The target is a PB1 domain-containing protein from Heteroscleromorpha, possibly a single domain of it: MSLIVKASLYGNWGRPEPLETRRFSIDQEVATSFTYLTQKLAQVFSNLEADKIIVTYADADGDKVTISTDDELTEALSQFDGTIFRIAIKSKLIANYYA

The starting binder is a nanobody (VHH): QVQLQESGGGLVQAGGSLRLSCAASGTTDNILRMGWYRQAPGKEREFVATILFVGVARYADSVKGRFTISRDNAKNTVYLQMNSLKPEDTAVYYCAVKVRDPYDDDPSTVYWGQGTQVTVSS

Structure prediction before any mutation:
């Protein structure tokens, strides 16, 4: 059985709509690997570099919570209550232009 | 099309332990999540623990550190090891499984067991 992921790519400052949404699966044996997740995201979305991807999810309180480690991914999966694991992503390169 | 058989409930003294089991049978190919809920007399059913197919577990705050959920994917069976039991843990414990339809993104079907009584005496 595989983890089904929907990832929504956001760009531009403060726009509410994603640029692109993609659906893919991750084998259960690697479903808690953050490195694998970012490598998969870089394969699925063009023009992304795996080490420059910012990943967030919405927790049970509705807050956007960052995932940047295996432990944080495991925590996100522990709170996961749906059938599709939904994440929001963006590139650090865009975020860094006006820091 | 999923049938659930719970076992392991009973009467136990405070501070004691019980292990609940729930075996799923029927159409079990897409069991995404297995879990335990409980309902005390006069109260609403409340979440106890859930375990995702990848082995990641989540617990209610009231049971963290005392209860451990586990699953055997080959047997489609979920377990709840309950240690350091308190009278407040007295309830009917229900097994629940969430099944994912591989062709449907909509909310999955949840199947419930008949429940098993756990009574903790002081």
């Amino acid at each position: 059985m595989s983890l089904i992921v929907k990832a929504s790519l956001y760009g531009n400052w403060g726009r509410p709509e994603p640029l692109e949404t993609r659906r893919f699966s991750i084998d259960q044996e690697v479903a808690t690997s953050f490195t694998y997740l970012t490598q998969k995201l870089a394969q699925v979305f063009s023009n992304l570099e795996a080490d420059k991807i910012i990943v967030t999810y919405a927790d049970a309180d509705g807050d956007k919570v960052t995932i940047s480690t295996d432990d944080e991914l495991t925590e996100a999966l522990s709170q996961f209550d749906g059938t599709i694991f939904r994440i929001a992503i963006k590139s650090k390169l865009i975020a860094n232009y006006y820091a | 099309q999923v049938q659930l058989q719970e076992s392991g409930g009973g009467l136990v003294q405070a501070g004691g332990s019980l292990r609940l089991s729930c075996a799923a049978s029927g159409t079990t190919d897409n069991i995404l999540r297995m879990g335990w809920y409980r309902q005390a007399p006069g109260k609403e059913r409340e979440f106890v623990a859930t375990i995702l197919f990848v082995g990641v577990a989540r617990y209610a705050d009231s049971v963290k550190g005392r209860f451990t959920i586990s699953r055997d994917n080959a047997k489609n069976t979920v377990y709840l090891q309950m240690n350091s039991l308190k009278p407040e843990d007295t309830a009917v414990y229900y097994c629940a499984v969430k099944v994912r339809d591989p062709y449907d993104d909509d909310p999955s079907t949840v199947y419930w067991g008949q429940g098993t009584q756990v009574t903790v005496s002081s």

Both chains are numbered sequentially, without an antibody numbering scheme. The site combines the target's N-terminus (M1 to I4), the strand residue R23, a loop around Q28, a helix carrying T74 to Q79, and the following loop, F80 to I84. The nanobody meets it with all three CDRs. Nothing here rests on binding measurements; every structure and effect is a prediction. Each design is compared with the parent sequence, the best one so far.

## Design 1

L32->N/D106->V is expected to hurt binding. In the parent sequence, L32 of CDR1 rests against the target's M1 and T83, while D106 of CDR3 only grazes T83. The variant has no reliable pose. A polar asparagine may suit the methionine poorly, but valine also removes a charge, and either could be responsible.

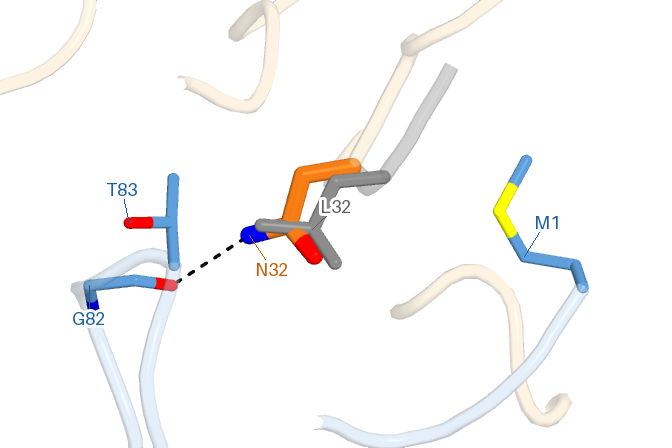
L32->N is shown near target M1, G82 and T83, with the old side chain gray, the new one orange and target residues blue. Only one of the repeated predictions is pictured each time, with dashes for its possible hydrogen bonds; the text counts only contacts that most of the models share.

## Design 2

The calculation disfavors I31->A/R58->H/D105->G/D106->E. Binder R58 normally hydrogen-bonds to the backbone of target S78, and D105 forms salt bridges with target K6 and R23. Histidine is shorter than arginine and glycine has no side chain, so both links may suffer, although the new placement is uncertain.

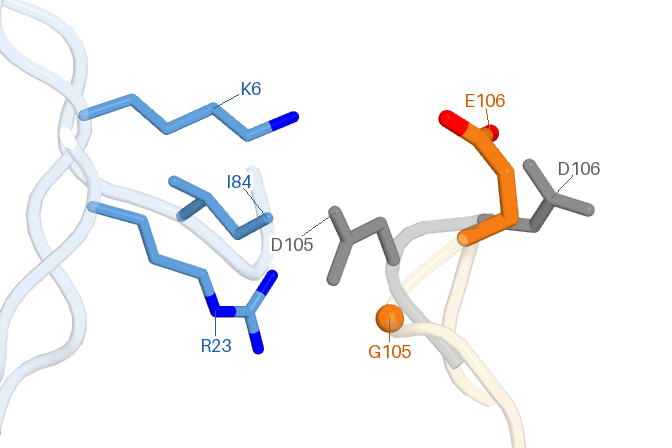
D105->G/D106->E is overlaid on the parent pose beside target K6, R23 and I84.

## Design 3

L32->M/V54->N is predicted to diminish binding. V54 of CDR2 sits against target Q28 and A31. Asparagine changes the shape and polarity of that contact, while methionine brings a longer, more flexible chain to position 32. Without a dependable pose, their effects cannot be separated.

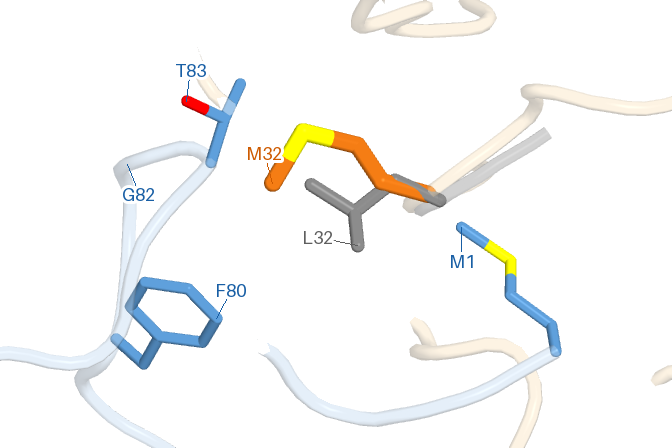
L32->M is superposed on the parent pose near target M1, F80, G82 and T83.

## Design 4

I31->V/D105->W is expected to hurt. Binder I31 makes only glancing contact with target M1, so trimming it seems mild. The likelier cause is tryptophan, a bulky, uncharged ring replacing the acid that faces target K6 and R23, but the model settles on no clear arrangement.

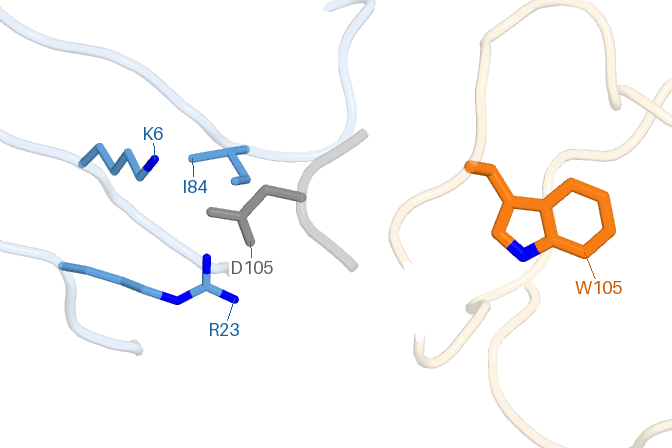
D105->W is laid onto the parent pose with target K6, R23 and I84.

## Design 5

With R33->S/V54->P, predicted binding is essentially unchanged. Serine gives up the hydrogen bond from CDR1 to the backbone of target F80, and proline just brushes target Q28. Binder L32, L52 and F53 each lose some packing, while F53 gains target A31 and R58 gains target Q79, perhaps in compensation. The parent sequence stays.

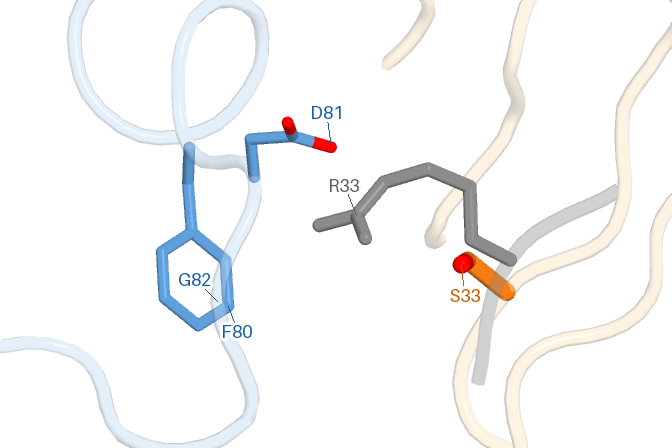
R33->S appears beside target F80, D81 and G82.

## Design 6

R33->Q/F53->N/R100->N/D106->V is disfavored by the calculation. In the parent sequence, F53 covers target M1, S2, L3 and Q28, and R100 lies along target M1, I4 and T83 while hydrogen-bonding to the S2 backbone. Two short amides probably cannot replace this coverage of the N-terminus, though the pose is unresolved and four residues change together.

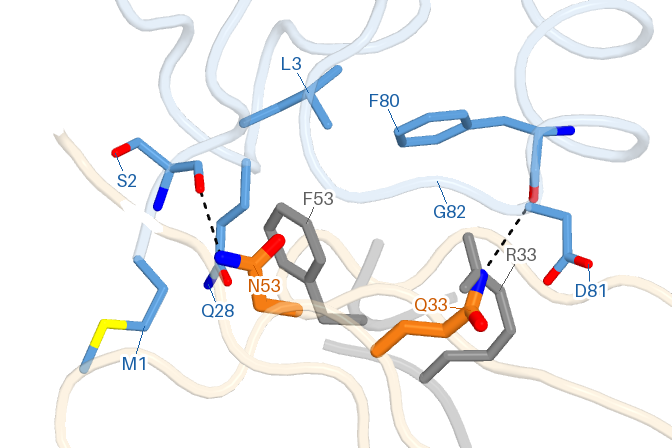
F53->N and R33->Q are shown with target M1 to L3, Q28 and F80 to G82.

## Design 7

D104->N/D106->E is predicted to be neutral. Binder position 104 stays clear of the target with either side chain. The longer acid at 106 reaches a salt bridge with target R86, but binder R100 leaves T83. The added ion pair brings no net gain, and neither substitution is kept.

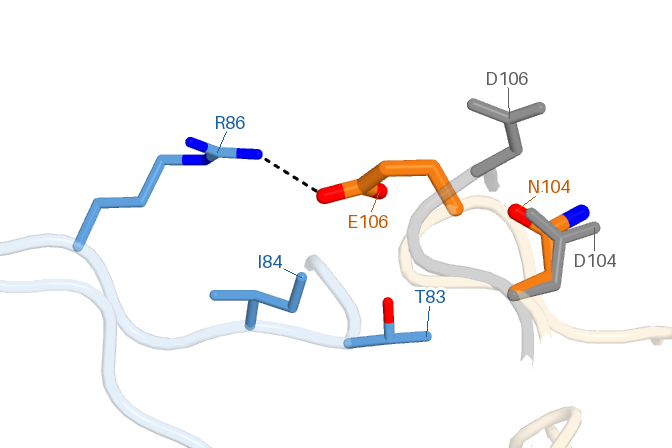
D104->N/D106->E is drawn with target T83, I84 and R86.

## Design 8

L52->I/F53->R/V56->L/D105->S is expected to weaken binding. Binder L52 nestles against target L77 and F80, and V56 against the helix residues T74, L77 and S78. Their replacements remain hydrophobic but branch differently, which may spoil the fit. The design also puts a charge beside target M1 and removes the acid at 105, and no convincing pose emerges.

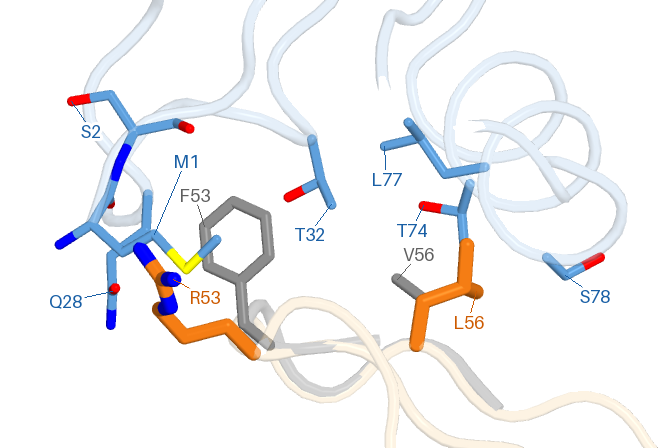
F53->R and V56->L are overlaid on the parent pose among target M1, S2, Q28, T32, T74, L77 and S78.

## Design 9

The calculation is indifferent to L32->I/D105->E. Isoleucine keeps target T83 but loses M1, and E105 finds no lasting partner. Meanwhile, binder D106 pairs with target R86, and binder K98 and S108 settle against T83. These CDR3 contacts may offset the lost salt bridges. The parent sequence is retained.

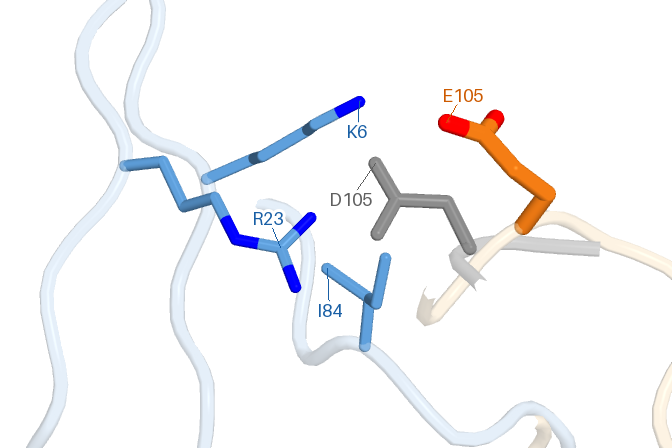
D105->E is shown with target K6, R23 and I84.

## Design 10

D105->E/P107->R is predicted to boost binding. Here E105 lies against target I4, forms a salt bridge with R23 and hydrogen-bonds through its backbone to T83. Binder D106 also pairs with R23, although R100 loses target M1.

R107 scarcely reaches T83, so any benefit from it may be indirect: removing proline could let CDR3 adjust. Design 9 shows that E105 does not guarantee these contacts. Both substitutions enter the parent sequence.

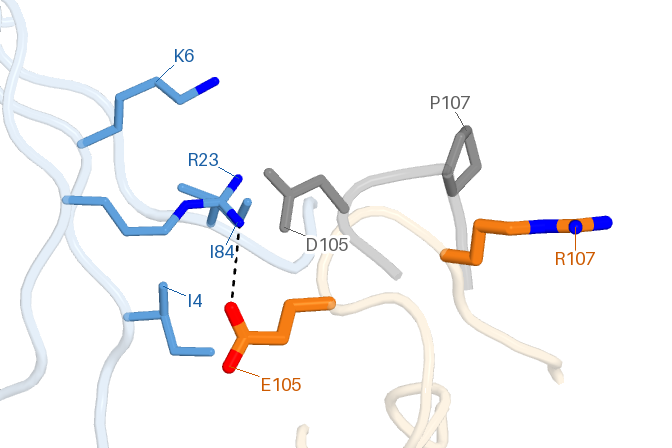
D105->E/P107->R is pictured with target I4, K6, R23 and I84.

## Design 11

R33->N/F53->W is expected to hurt substantially. Asparagine may be too short to reach the backbone of target F80, but design 5 tolerates losing that bond. Suspicion therefore falls more on tryptophan, which could crowd the space between target M1 and Q28. No trustworthy pose is available to confirm this.

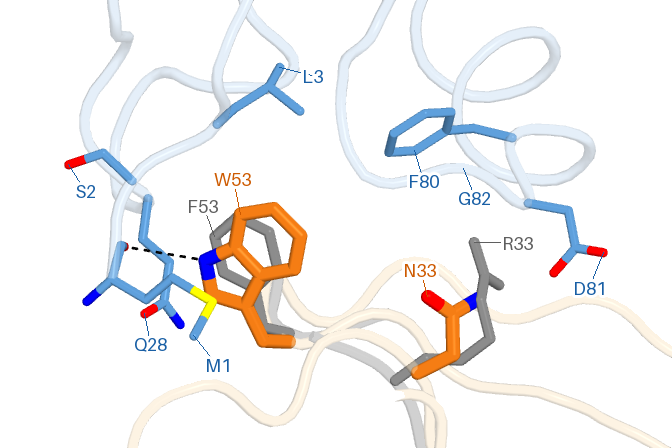
R33->N/F53->W is shown near target M1 to L3, Q28 and F80 to G82.

## Design 12

F53->V/V110->T is favored by the calculation. The smaller V53 retains only target M1, but its neighbor V54 picks up S2, L3 and A31, apparently taking over part of the ring's role. Binder L32 loses target M1, V56 loses T74, and R100 loses its bond to S2. T110 in CDR3, like the valine before it, stays off the target. The contacts do not fully explain the gain, and both substitutions are carried forward.

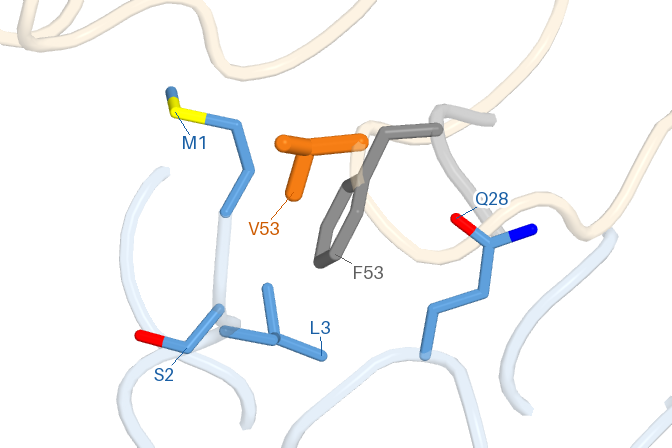
F53->V appears with target M1, S2, L3 and Q28.

## Design 13

R33->Q/V53->F/V54->R/S108->N is predicted to diminish binding sharply. Binder V54 now fits against target S2, L3, Q28 and A31, where a long, charged arginine would plausibly struggle, especially beside a restored phenylalanine. Glutamine also forfeits the salt bridge that R33 makes with target D81 in this parent sequence. The variant's placement is uncertain.

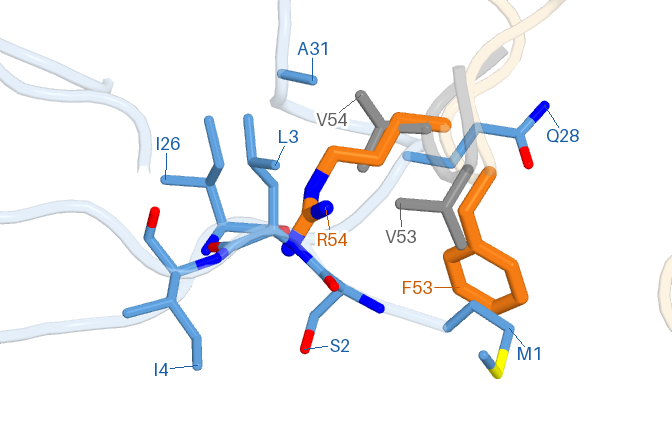
V53->F/V54->R is superposed on the parent pose near target M1 to I4, I26, Q28 and A31.

## Design 14

The calculation strongly disfavors R33->S/R58->I. Both binder arginines donate hydrogen bonds to the target backbone, R33 at F80 and R58 at S78, and the variant cannot be placed reliably. Serine at 33 is tolerated in design 5, so the cost may come from isoleucine, whose side chain cannot hydrogen-bond, or from losing both arginines together.

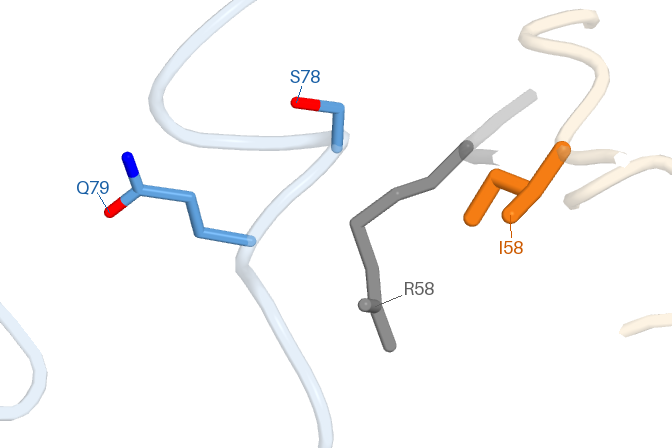
R58->I is drawn beside target S78 and Q79.

## Design 15

R100->N/D106->L is expected to hurt badly. In the parent sequence, R100 lies against target I4 and T83 and bonds to the T83 backbone, while D106 pairs with target R86. Asparagine has less reach and leucine has no charge, so CDR3 may lose two anchors at once. The pose is left undetermined.

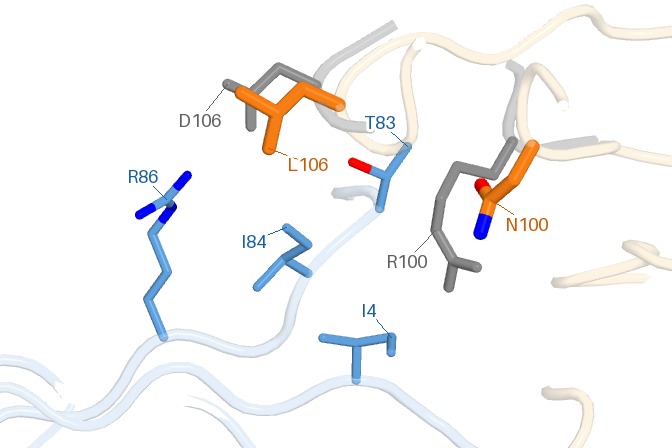
R100->N/D106->L is shown with target I4, T83, I84 and R86.

## Design 16

A large drop in binding is predicted for R33->N/L52->I/G55->L/R58->H. The design shortens both backbone-binding arginines, reshapes the contact with target L77 and F80, and adds bulk at G55, which skims target Q28. Glycine may also permit a CDR2 turn that leucine strains. With no firm pose, no single cause can be assigned.

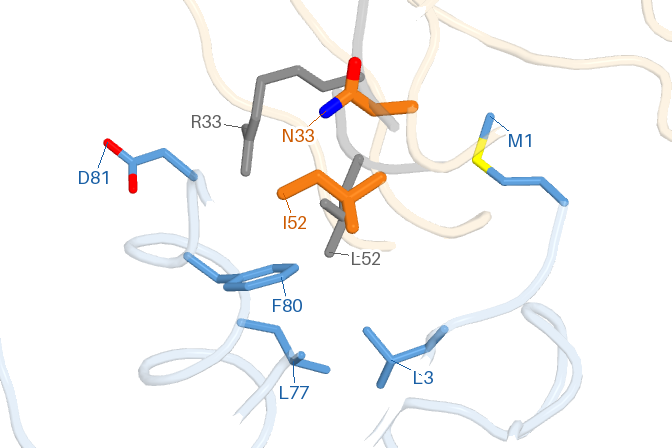
R33->N and L52->I are pictured with target M1, L3, L77, F80 and D81.

## Design 17

R58->K/D106->E is expected to make little difference. Lysine loses the hydrogen bond to target S78 and only brushes that residue, while glutamate preserves the salt bridge with target R86. The S78 bond thus seems dispensable, and a long, positive side chain may matter more at binder position 58. The parent sequence stands.

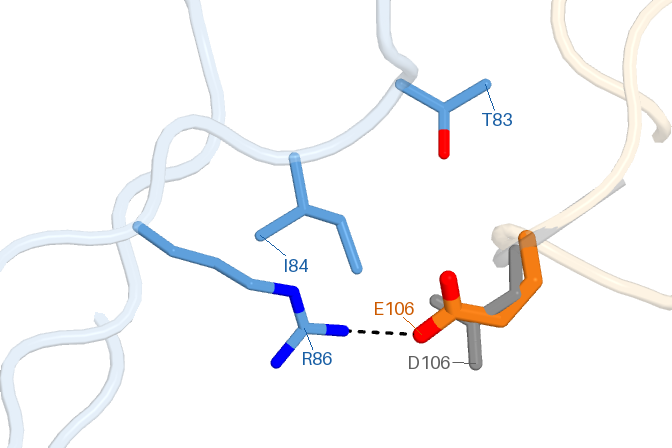
D106->E is shown beside target T83, I84 and R86.

## Design 18

T28->R/R58->P is heavily disfavored by the calculation. T28 of the binder's CDR1 has only slight contact with target M1, and arginine adds bulk and charge there. Proline removes the basic side chain facing target S78 and may distort the binder's backbone. Both explanations are tentative, since no clear pose results.

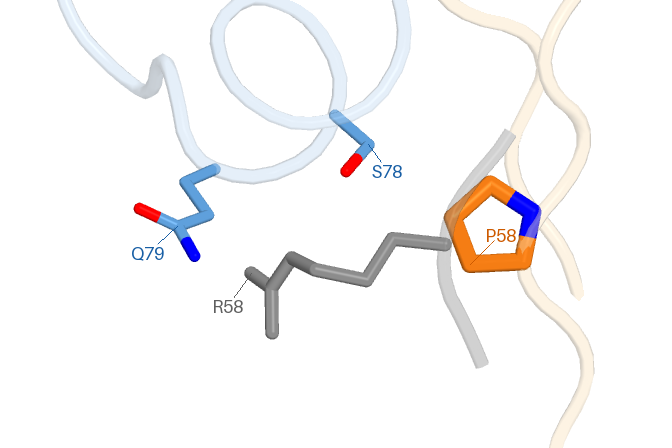
R58->P appears with target S78 and Q79.

## Design 19

I31->V/V53->F/V54->T/S108->A is expected to help. F53 again spans target M1, S2, L3 and Q28, while T54 keeps only Q28. Binder L32 and R100 regain target M1, and V56 regains T74. In exchange, binder N73 loses a hydrogen bond to Q28, R100 no longer rests on T83, and E105 loses a salt bridge with target K6. V31 and A108 remain peripheral.

Compared with design 13, this suggests that phenylalanine fits when its neighbor is compact, although no substitution is isolated. All four are kept.

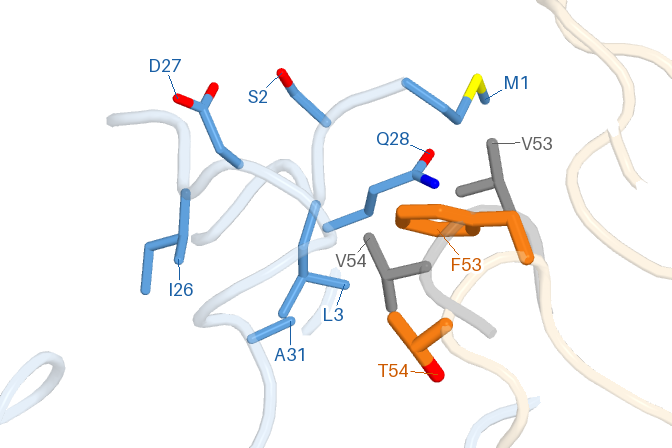
V53->F/V54->T is drawn with target M1 to L3, I26 to Q28 and A31.

## The resulting interface

Design 19 is the best overall, with a confidently modelled interface and predicted binding far better than at the start. Its net substitutions are I31->V/V54->T/D105->E/P107->R/S108->A/V110->T.

Final sequence: QVQLQESGGGLVQAGGSLRLSCAASGTTDNVLRMGWYRQAPGKEREFVATILFTGVARYADSVKGRFTISRDNAKNTVYLQMNSLKPEDTAVYYCAVKVRDPYDEDRATTYWGQGTQVTVSS

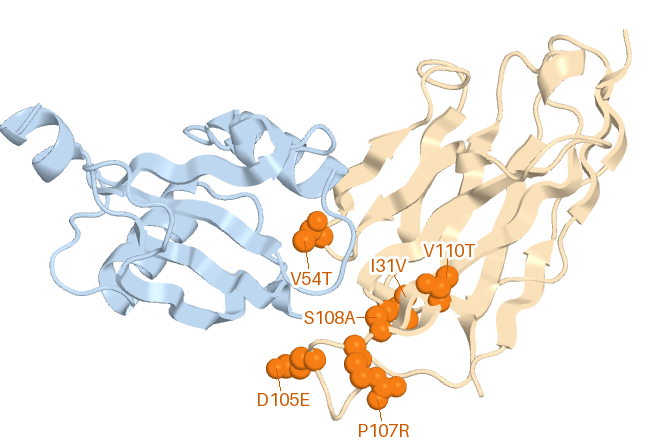
The whole final complex has the target in pale blue, the binder in pale orange and side chains differing from the start as orange spheres.

The predictions favor nonpolar cover for the target's N-terminus, supplied by binder L32 and F53, with D29 and R100 bonding to the backbone of target M1 and S2. Position 53 accepts phenylalanine or valine, best paired with a compact valine or threonine at 54. Binder L52 and V56 provide aliphatic packing around target L77.

Polar contacts surround this patch. The calculation favors a long, basic residue at binder 58 facing target S78, K98 opposite target D81, and acids at 105 and 106 near target R23. R33 reaches the target's F80 backbone, though it is replaceable in one context.

The choices to avoid, all inferred from combined substitutions, are polar or oversized residues at binder 53, asparagine or arginine at 54, a shortened residue at 100, and loss of charge at 58, 105 or 106.